Researcher: The target is a peptidoglycan binding-like domain-containing protein from Azospirillum.

Target sequence: MNRRLLPALTGAMLCGSLLLATPAFAACETDNLPDEMRLAFISGAQEALNEHGFNAGPVDGKMGSRTRTAIRSYQRAAKLPVDGCATQGLLDHLNFSQPKIYGPGKRR

Starting binder sequence: SLEEKIEEALEAIDELMEALENGSEEEKREKKRKFAEALAELEEEIHIEGPMSPEVIQLIQFMRVLQRAVRKHSDEILMKVLEYLKEEVEELR

A model of the two together, with the target as the first chain:
């Protein structure tokens, strides 16, 4: 049997493991919340990140790659754990920490 | 009392929803301020005399996000979450 079928099946299992186990295990604690609660966490993060110049994309409550990248950029700048999650801790930091941390998109 | 704070929160939710649909930007800002205050007071009252089931703890976290960041949400998103929040607060009765 061709090795390409075995690597493709192994790759599919690794992708399947990543889809079933790794993304779920690396998923944010807020992913298990009701949809409306998760919407509030994500959209709140998107708006605050955009206000701080981190370009999280549209404020739609969807955890897309742009939003996740913006979260990680803020966490890195703020010396927080870089997990890409829109948690309450992230929102509290964005909204209330001093001094304010601004991204490259905010020149004010 | 818990019952008083529940009713105050429900009233603030209804007033904010009405302002989001029909109000000026100034009215929206005022109702958002009163909403955040009402939720903060309800949260404090729940800690004093309310139940602390997992569902109530989750509701407190939801309320905390909203009371602290209500001005950060779009009106469309806020309407959706307020409708859900109203049902959850009514269950505290």
């Amino acid at each position: 049997m061709n090795r390409r079928l075995l690597p493709a099946l192994t790759g599919a299992m690794l992708c399947g493991s990543l889809l079933l186990a790794t993304p779920a295990f690396a998923a944010c604690e807020t992913d298990n919340l009701p949809d409306e609660m998760r919407l509030a966490f994500i959209s709140g993060a998107q708006e605050a990140l955009n206000e701080h110049g981190f370009n999280a994309g549209p404020v739609d409550g969807k955890m897309g790659s742009r939003t996740r990248t913006a979260i990680r950029s803020y966490q890195r700048a703020a010396k927080l754990p870089v997990d890409g999650c829109a948690t309450q801790g992230l929102l509290d930091h964005l909204n209330f920490s001093q001094p304010k941390i601004y991204g490259p998109g905010k020149r004010r | 009392s818990l019952e008083e704070k529940i009713e105050e929160a429900l009233e603030a939710i209804d007033e904010l929803m009405e302002a989001l649909e029909n109000g000026s930007e100034e009215e929206k800002r005022e109702k958002k301020r009163k909403f955040a205050e009402a939720l903060a007071e309800l949260e404090e009252e729940i800690h004093i005399e309310g139940p602390m089931s997992p569902e109530v703890i989750q509701l407190i976290q939801f309320m905390r996000v909203l009371q602290r960041a209500v001005r950060k949400h779009s009106d469309e998103i806020l309407m959706k979450v307020l409708e859900y929040l109203k049902e959850e607060v009514e269950e505290l009765r």

Modeller: Every structure and binding outcome here is predicted, and none is measured.

Researcher: Explain what H73F/K80R/Y84F does to the binding of the starting binder.

Modeller: It enhances predicted binding and becomes the working design. In a binder loop, H73 hydrogen-bonds to target S43 and makes a backbone hydrogen bond with target E47, whereas F73 lies against target A40 and S43. Binder R80 trades the lysine's packing against target L39 for a salt bridge with target E36. Binder F84 covers target P34, E36 and M37 as the tyrosine does, while binder I77 loses touch with target S43 and V59. The new packing and salt bridge may both help, but no single replacement can take the credit.

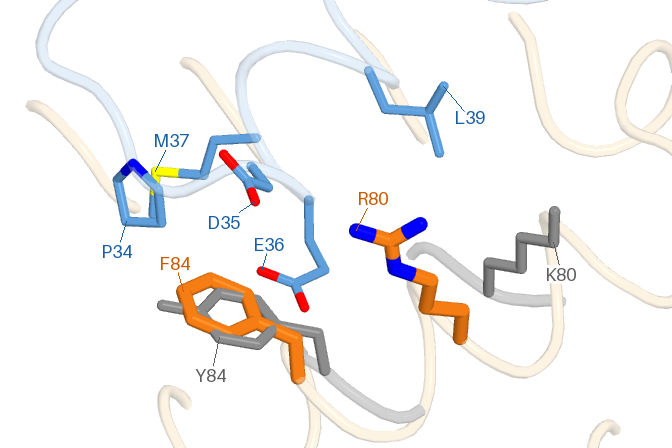
Binder Y84F and K80R beside target P34, E36, M37 and L39, with old side chains gray, new ones orange and target residues blue. Each close-up shows one of several predicted models, with close polar atoms joined by dashes; the discussion ignores those that don't recur across predictions.

Researcher: Summarise the binding consequence of adding R64K/L66K.

Modeller: Greatly reduced predicted binding, so the working design stays. Binder R64 only grazes target Q88 and D92, and binder L66 only grazes target A40, yet the variant cannot be placed reliably. Such light contacts hardly explain the loss. Putting a charge in place of leucine may disturb the binder's own packing.

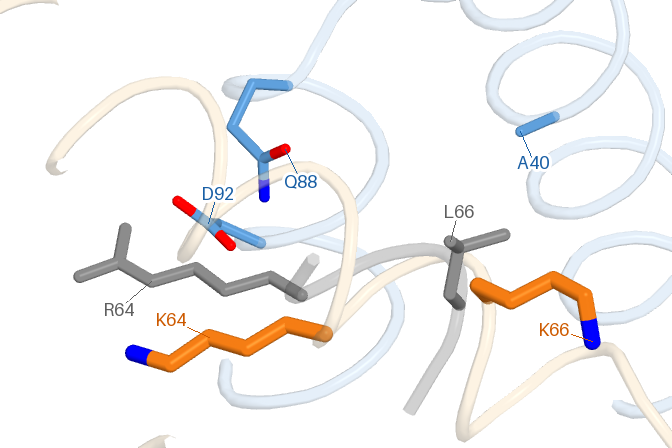
Binder L66K and R64K with target A40, Q88 and D92.

Researcher: Can you tell me whether F62Y/R68W/K72S damages the interface?

Modeller: Yes, binding is expected to suffer, and the set is dropped. In the working design, F62 rests on target M37 and A40, R68 brushes target N95 and F96, and K72 lies along target E47 and forms a salt bridge with target E51. The variant's contacts are uncertain. Serine cannot keep that bridge, and tyrosine may bring a hydroxyl into a nonpolar patch, so either could contribute.

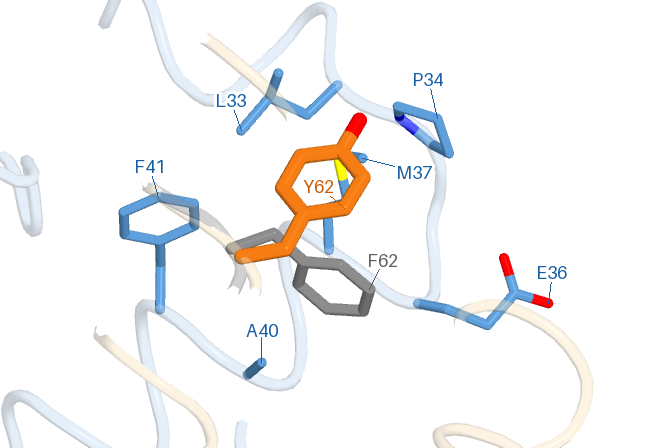
Binder F62Y, laid onto the earlier design's pose, near target M37, A40 and F41.

Researcher: True or false: compared with the working design, Q58E/K72R changes binding very little.

Modeller: False; predicted binding deteriorates, and neither replacement stays. Binder Q58 normally sits against target L33 and M37, where a charged glutamate may be unwelcome. Binder R72 keeps the positive charge that pairs with target E51, though in a different shape. With no dependable model of this complex, the cause remains open.

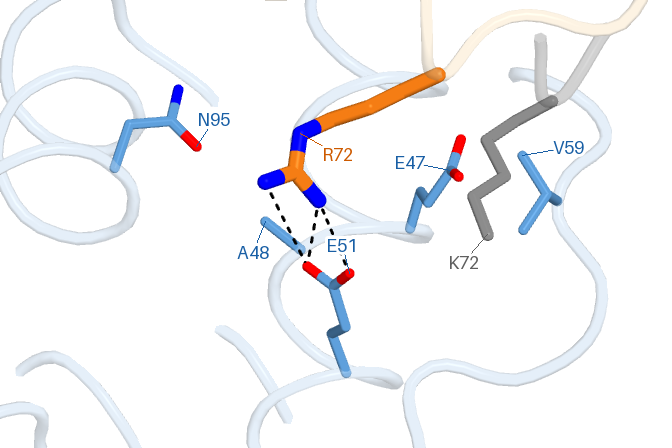
Binder K72R near target E47 and E51.

Researcher: Explain what V65I/R68K does to binding.

Modeller: It impairs modelled binding and is set aside. Binder V65 fits against target A40 and F41, while binder R68 only skims target N95 and F96. Isoleucine's extra carbon may crowd the valine's site, but the variant has no clear placement in which to check that.

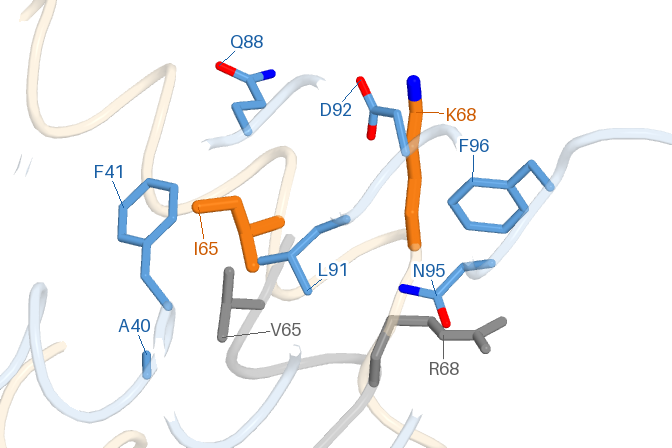
Binder V65I and R68K with target A40, F41, N95 and F96.

Researcher: Summarise what F62W/R64V means for binding.

Modeller: Sharply reduced binding in the prediction, so the working design stands. Binder F62 has firm contact with target M37 and A40, and binder R64 only marginal contact with target Q88 and D92. The new contacts are unresolved. Tryptophan may be too bulky for the phenylalanine's place, and valine generally suits a helix less well than arginine.

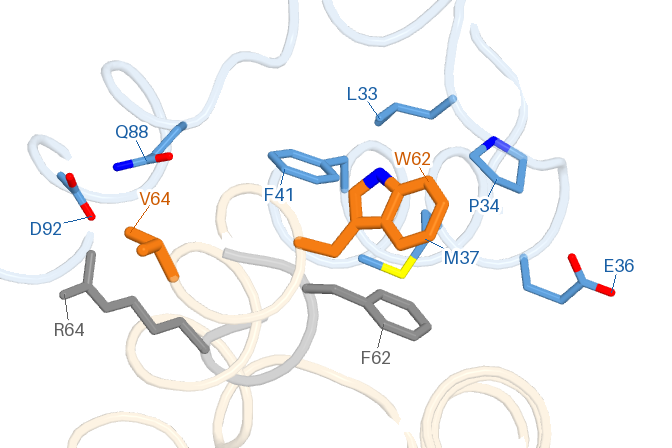
Binder F62W and R64V with target M37, F41, Q88 and D92.

Researcher: Would F35L/V65I/F73Y damage the interface?

Modeller: Yes, predicted binding suffers, and none of these is kept. Binder F35 has no lasting target contact, while binder V65 meets target A40 and F41 and binder F73 meets target A40 and S43. Enlarging two side chains around the same alanine could spoil the fit, although the variant's position is too uncertain to say.

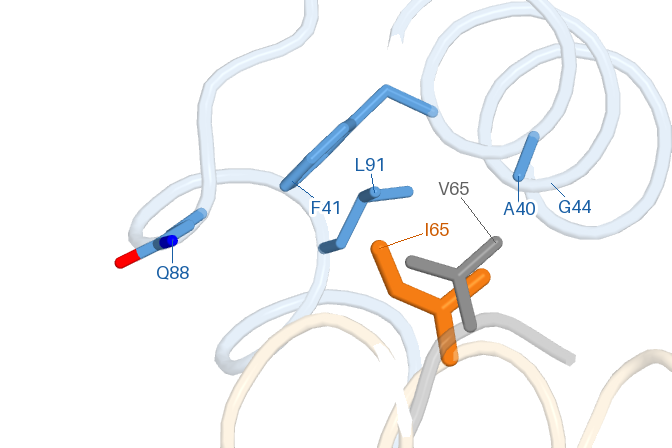
Binder V65I beside target A40, F41 and L91.

Researcher: True or false: K32R/E45A makes very little difference to binding.

Modeller: False; computed binding improves, and both replacements join the working design. These positions lie in the binder's second helix, and neither holds a contact with the target before or after. The contacts therefore do not explain the gain. An effect on the binder's fold or overall charge is possible.

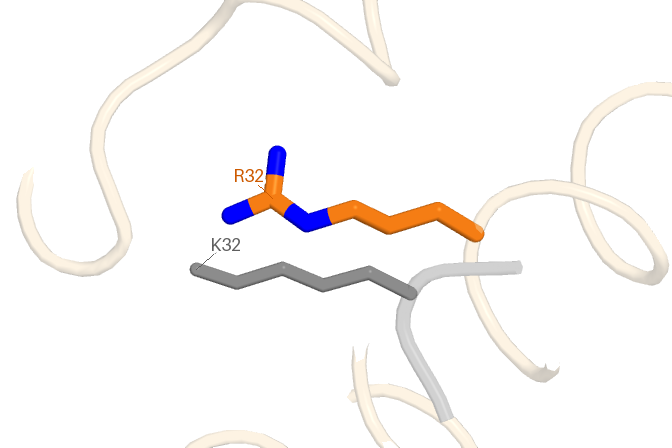
Binder K32R, with no target residue close enough to be drawn.

Researcher: Explain the effect of I77Q/F84V on binding.

Modeller: It severely impairs predicted binding and is discarded. In the working design's fourth helix, I77 touches target L39 and D60, and F84 spans target P34, E36 and M37. The variant finds no convincing bound arrangement. Glutamine is more polar than isoleucine and valine much smaller than phenylalanine, so this helix plausibly loses nonpolar packing.

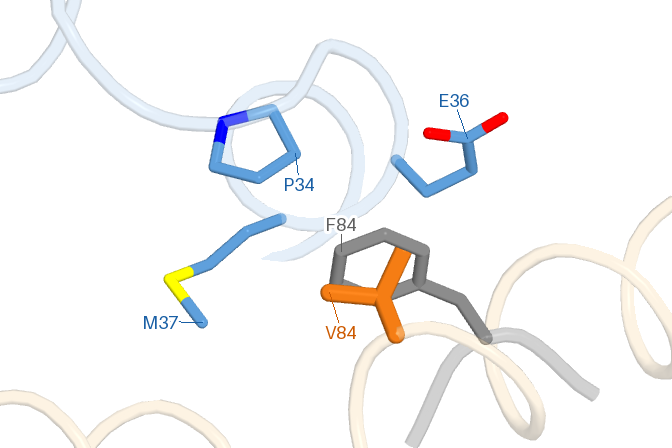
Binder F84V beside target P34, E36 and M37.

Researcher: Summarise the binding consequence of R71K/R80F.

Modeller: Reduced binding in the model, so both arginines stay. Binder position 71 makes no persistent target contact with either side chain. Binder R80 now lies against target L39, and F80 touches both target E36 and L39. Added contact need not help: a positive side chain may simply suit the acidic neighbourhood better than a ring.

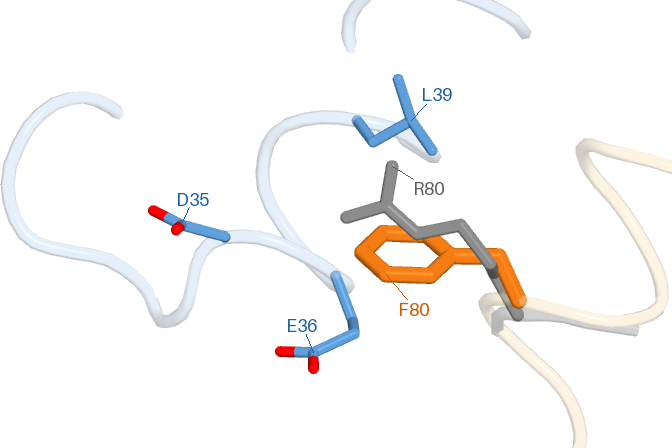
Binder R80F near target D35, E36 and L39.

Researcher: Can you tell me whether V65I/F84Y harms the interface?

Modeller: Yes, binding is predicted to suffer, and the pair is dropped. Binder I65 keeps the valine's contacts with target A40, F41 and L91, and binder Y84 keeps those with target P34, E36 and M37, so the contacts offer no explanation. Each round with V65I so far fares worse, which suggests a preference for valine, but other replacements always accompany it.

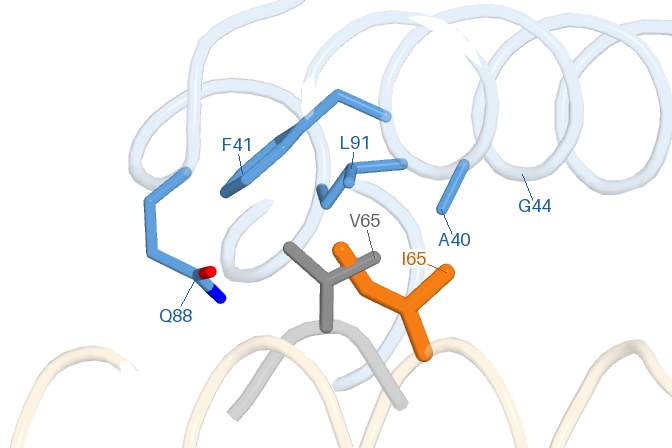
Binder V65I with target A40, F41, G44 and L91.

Researcher: True or false: K72D/F73Y leaves binding much as it is.

Modeller: False; modelled binding deteriorates, and the working design is unchanged. Binder D72 loses the lysine's salt bridge with target E51 and puts a negative charge beside target E47, which probably repels it. Binder Y73 still touches target A40 and adds a hydrogen bond to its backbone, but gives up target S43. Binder I77 also loses target L39.

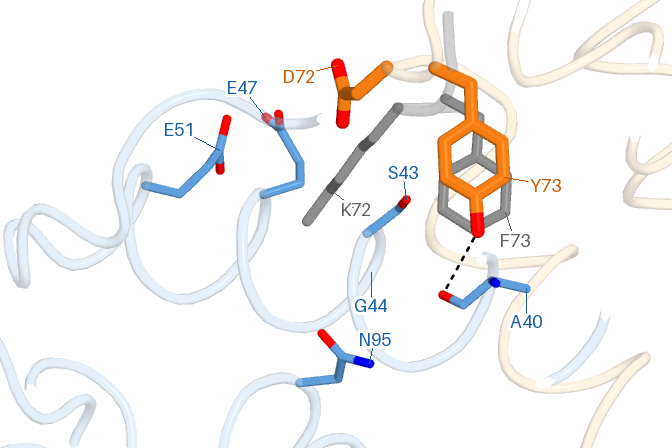
Binder F73Y and K72D near target A40, S43, E47 and E51.

Researcher: Explain what R68I/A69N does to binding.

Modeller: It greatly enhances predicted binding, and both replacements are carried forward. Going into this round, binder R68 forms a salt bridge with target D92 and leans on target F96. Binder I68 gives up the bridge and settles against target N95 and F96. Binder A69 grazes target G44, and N69 lightly reaches target E47 too. Target L39 gains contact with binder V81 and loses it with binder I77. A compact nonpolar side chain may suit the target's F96 ring better than a flexible arginine, though the two replacements cannot be separated.

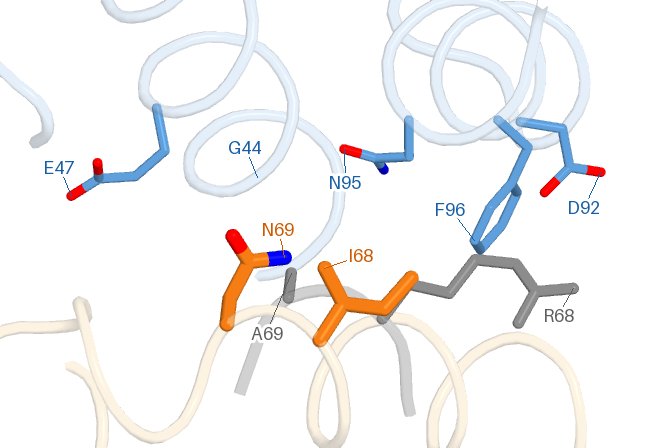
Binder R68I and A69N with target G44, E47, D92, N95 and F96.

Researcher: Summarise how V65L/K72Y affects binding.

Modeller: Much weaker predicted binding, so it is not kept. Binder L65 meets target A40 and F41 as valine does. Binder Y72 stays against target E47 but cannot form the salt bridge with target E51. Target A40 gains binder F73 and loses binder F62, and binder V81 leaves target L39. The missing charge pair is a likely cost, and leucine may also unsettle the nearby packing.

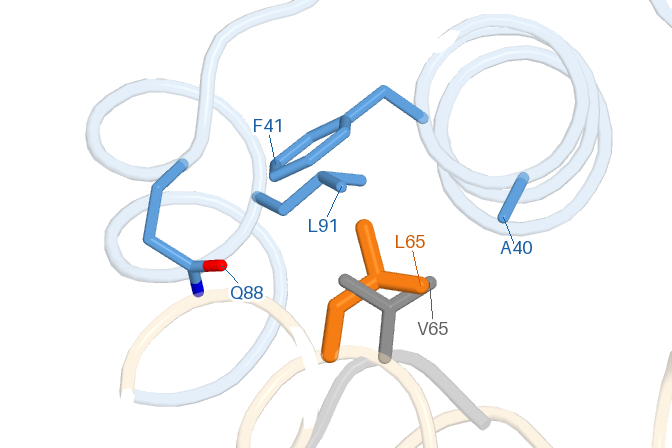
Binder V65L beside target A40, F41, Q88 and L91.

Researcher: Would you say V81R/F84V damages the interface?

Modeller: Yes, binding is expected to suffer badly, and the variant is rejected. Binder V81 normally touches target L39, and binder F84 covers target P34, E36 and M37. No trustworthy placement emerges after the change. Both rounds with F84V bring large losses, hinting that the ring matters, but a long, charged arginine beside a target leucine could also be costly.

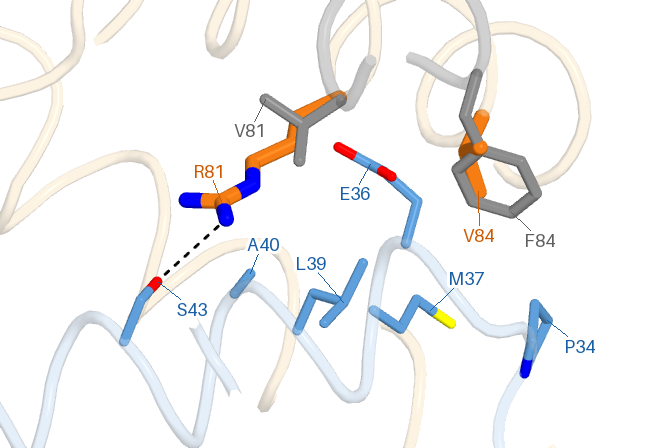
Binder V81R and F84V near target P34, E36, M37 and L39.

Researcher: True or false: against the working design, Q58Y/F73R changes binding very little.

Modeller: False; predicted binding deteriorates sharply, and neither is retained. Binder Y58 keeps target L33 but loses target M37. Binder F73 lies across target S43, G44 and E47, whereas R73 rests on target A40 and hydrogen-bonds to its backbone and to target S43. Binder R64 gains a salt bridge with target D92, and binder N69 and I77 gain packing against target G44 and L39 respectively. These additions apparently fail to make up for the lost packing.

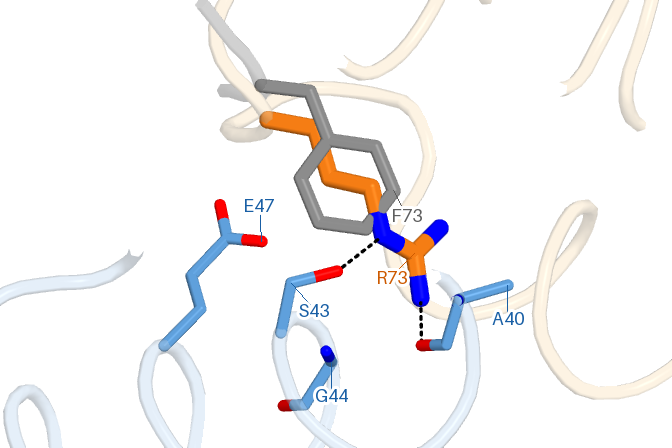
Binder F73R with target A40, S43, G44 and E47.

Researcher: Explain how Q61S/F73N affects binding.

Modeller: It impairs computed binding, so the working design stays. Binder Q61 rests against target Q88, while the shorter S61 only skims target F41 and Q88. Binder N73 holds none of the ring's contacts, and target L39 passes from binder V81 to I77. Both smaller side chains probably leave useful surface uncovered.

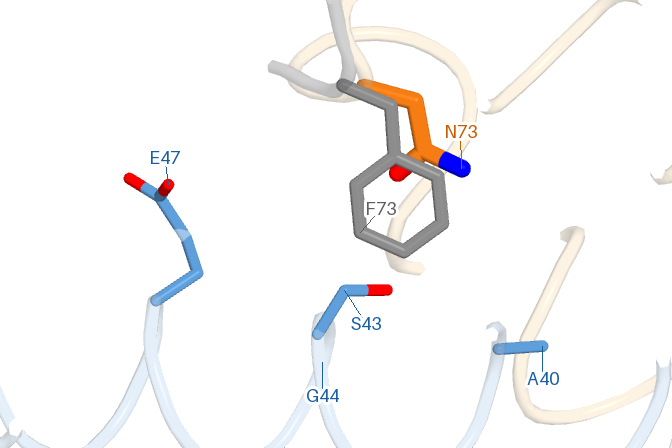
Binder F73N with target A40, S43, G44 and E47.

Researcher: Summarise the binding consequence of V65Y/F73Y.

Modeller: Greatly reduced predicted binding, and the pair is dropped. Binder Y65 keeps target A40 and F41, adds target G44 and L91, and hydrogen-bonds to the target's F41 backbone. Binder Y73 leaves target S43, G44 and E47 for packing and a backbone hydrogen bond at target A40. Meanwhile binder Q61, I68 and V81 lose target Q88, N95 and L39 respectively, with binder I77 taking up that leucine. The added bulk seems to win local contacts at the expense of the wider fit.

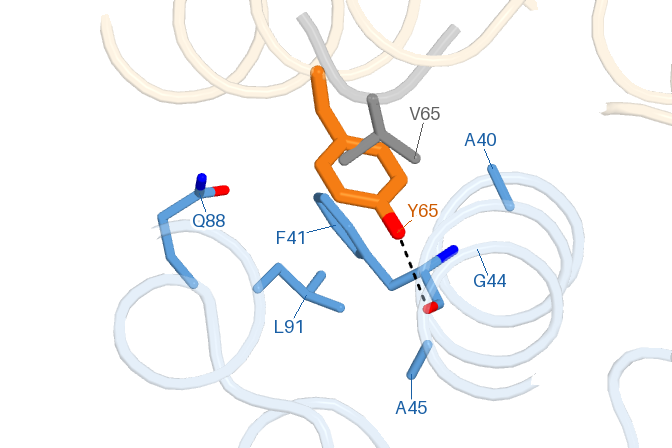
Binder V65Y near target A40, F41, G44 and L91.

Researcher: Can you tell me whether I68F/N69E damages the interface?

Modeller: Yes, modelled binding suffers heavily, and the change is not adopted. Binder F68 keeps target F96 but loses target N95. Binder E69 presses against target G44 and hydrogen-bonds to target N95. Binder F73 loses target G44 and gains target A40, and target L39 again passes from binder V81 to I77. Glutamate may displace the loop's ring, and its charge may sit poorly near target E47.

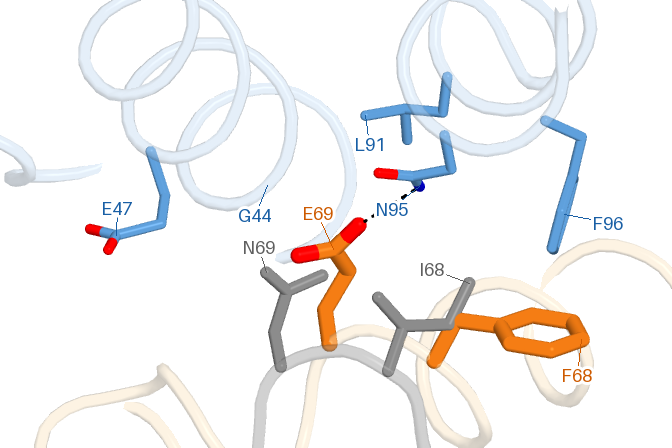
Binder I68F and N69E with target G44, E47, N95 and F96.

Researcher: Which design is best overall?

Modeller: The working design carrying K32R/E45A/R68I/A69N/H73F/K80R/Y84F. It is predicted to bind far better than the start, and its interface is modelled with confidence.

Final sequence: SLEEKIEEALEAIDELMEALENGSEEEKREKRRKFAEALAELEEAIHIEGPMSPEVIQLIQFMRVLQINVRKFSDEILMRVLEFLKEEVEELR

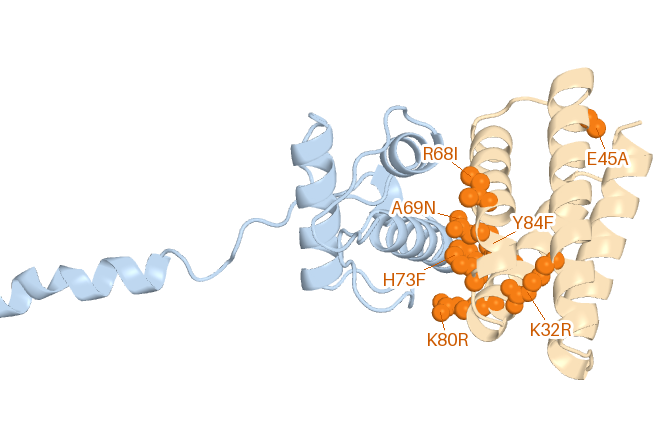
The whole final complex, with the target pale blue, the binder pale orange and side chains that differ from the start as orange spheres.

Researcher: What does this target want from a binder?

Modeller: The predictions favor closely fitted, mostly nonpolar packing, though each preference is inferred from replacements made in groups. On the binder's third helix, they favor glutamines at 58 and 61, the first against target L33 and M37 and the second against target Q88. They also favor phenylalanine at 62 over target M37 and A40, a small valine at 65 against target A40 and F41, and isoleucine at 68 against target N95 and F96, with a neutral asparagine at 69. Binder K72 supplies the positive partner for target E51.

In the binder's loop and fourth helix, they favor phenylalanine at 73 across target S43, G44 and E47, arginine at 80 and valine at 81 by target L39, and phenylalanine at 84 over target P34, E36 and M37.

The predictions disfavor binders that enlarge 62 or 65, put a charge at 66 or 81, place acids at 58, 69 or 72, make 73 polar or shrink 84. Extra hydrogen bonds and salt bridges do not rescue predicted binding when they come with the loss of this packing.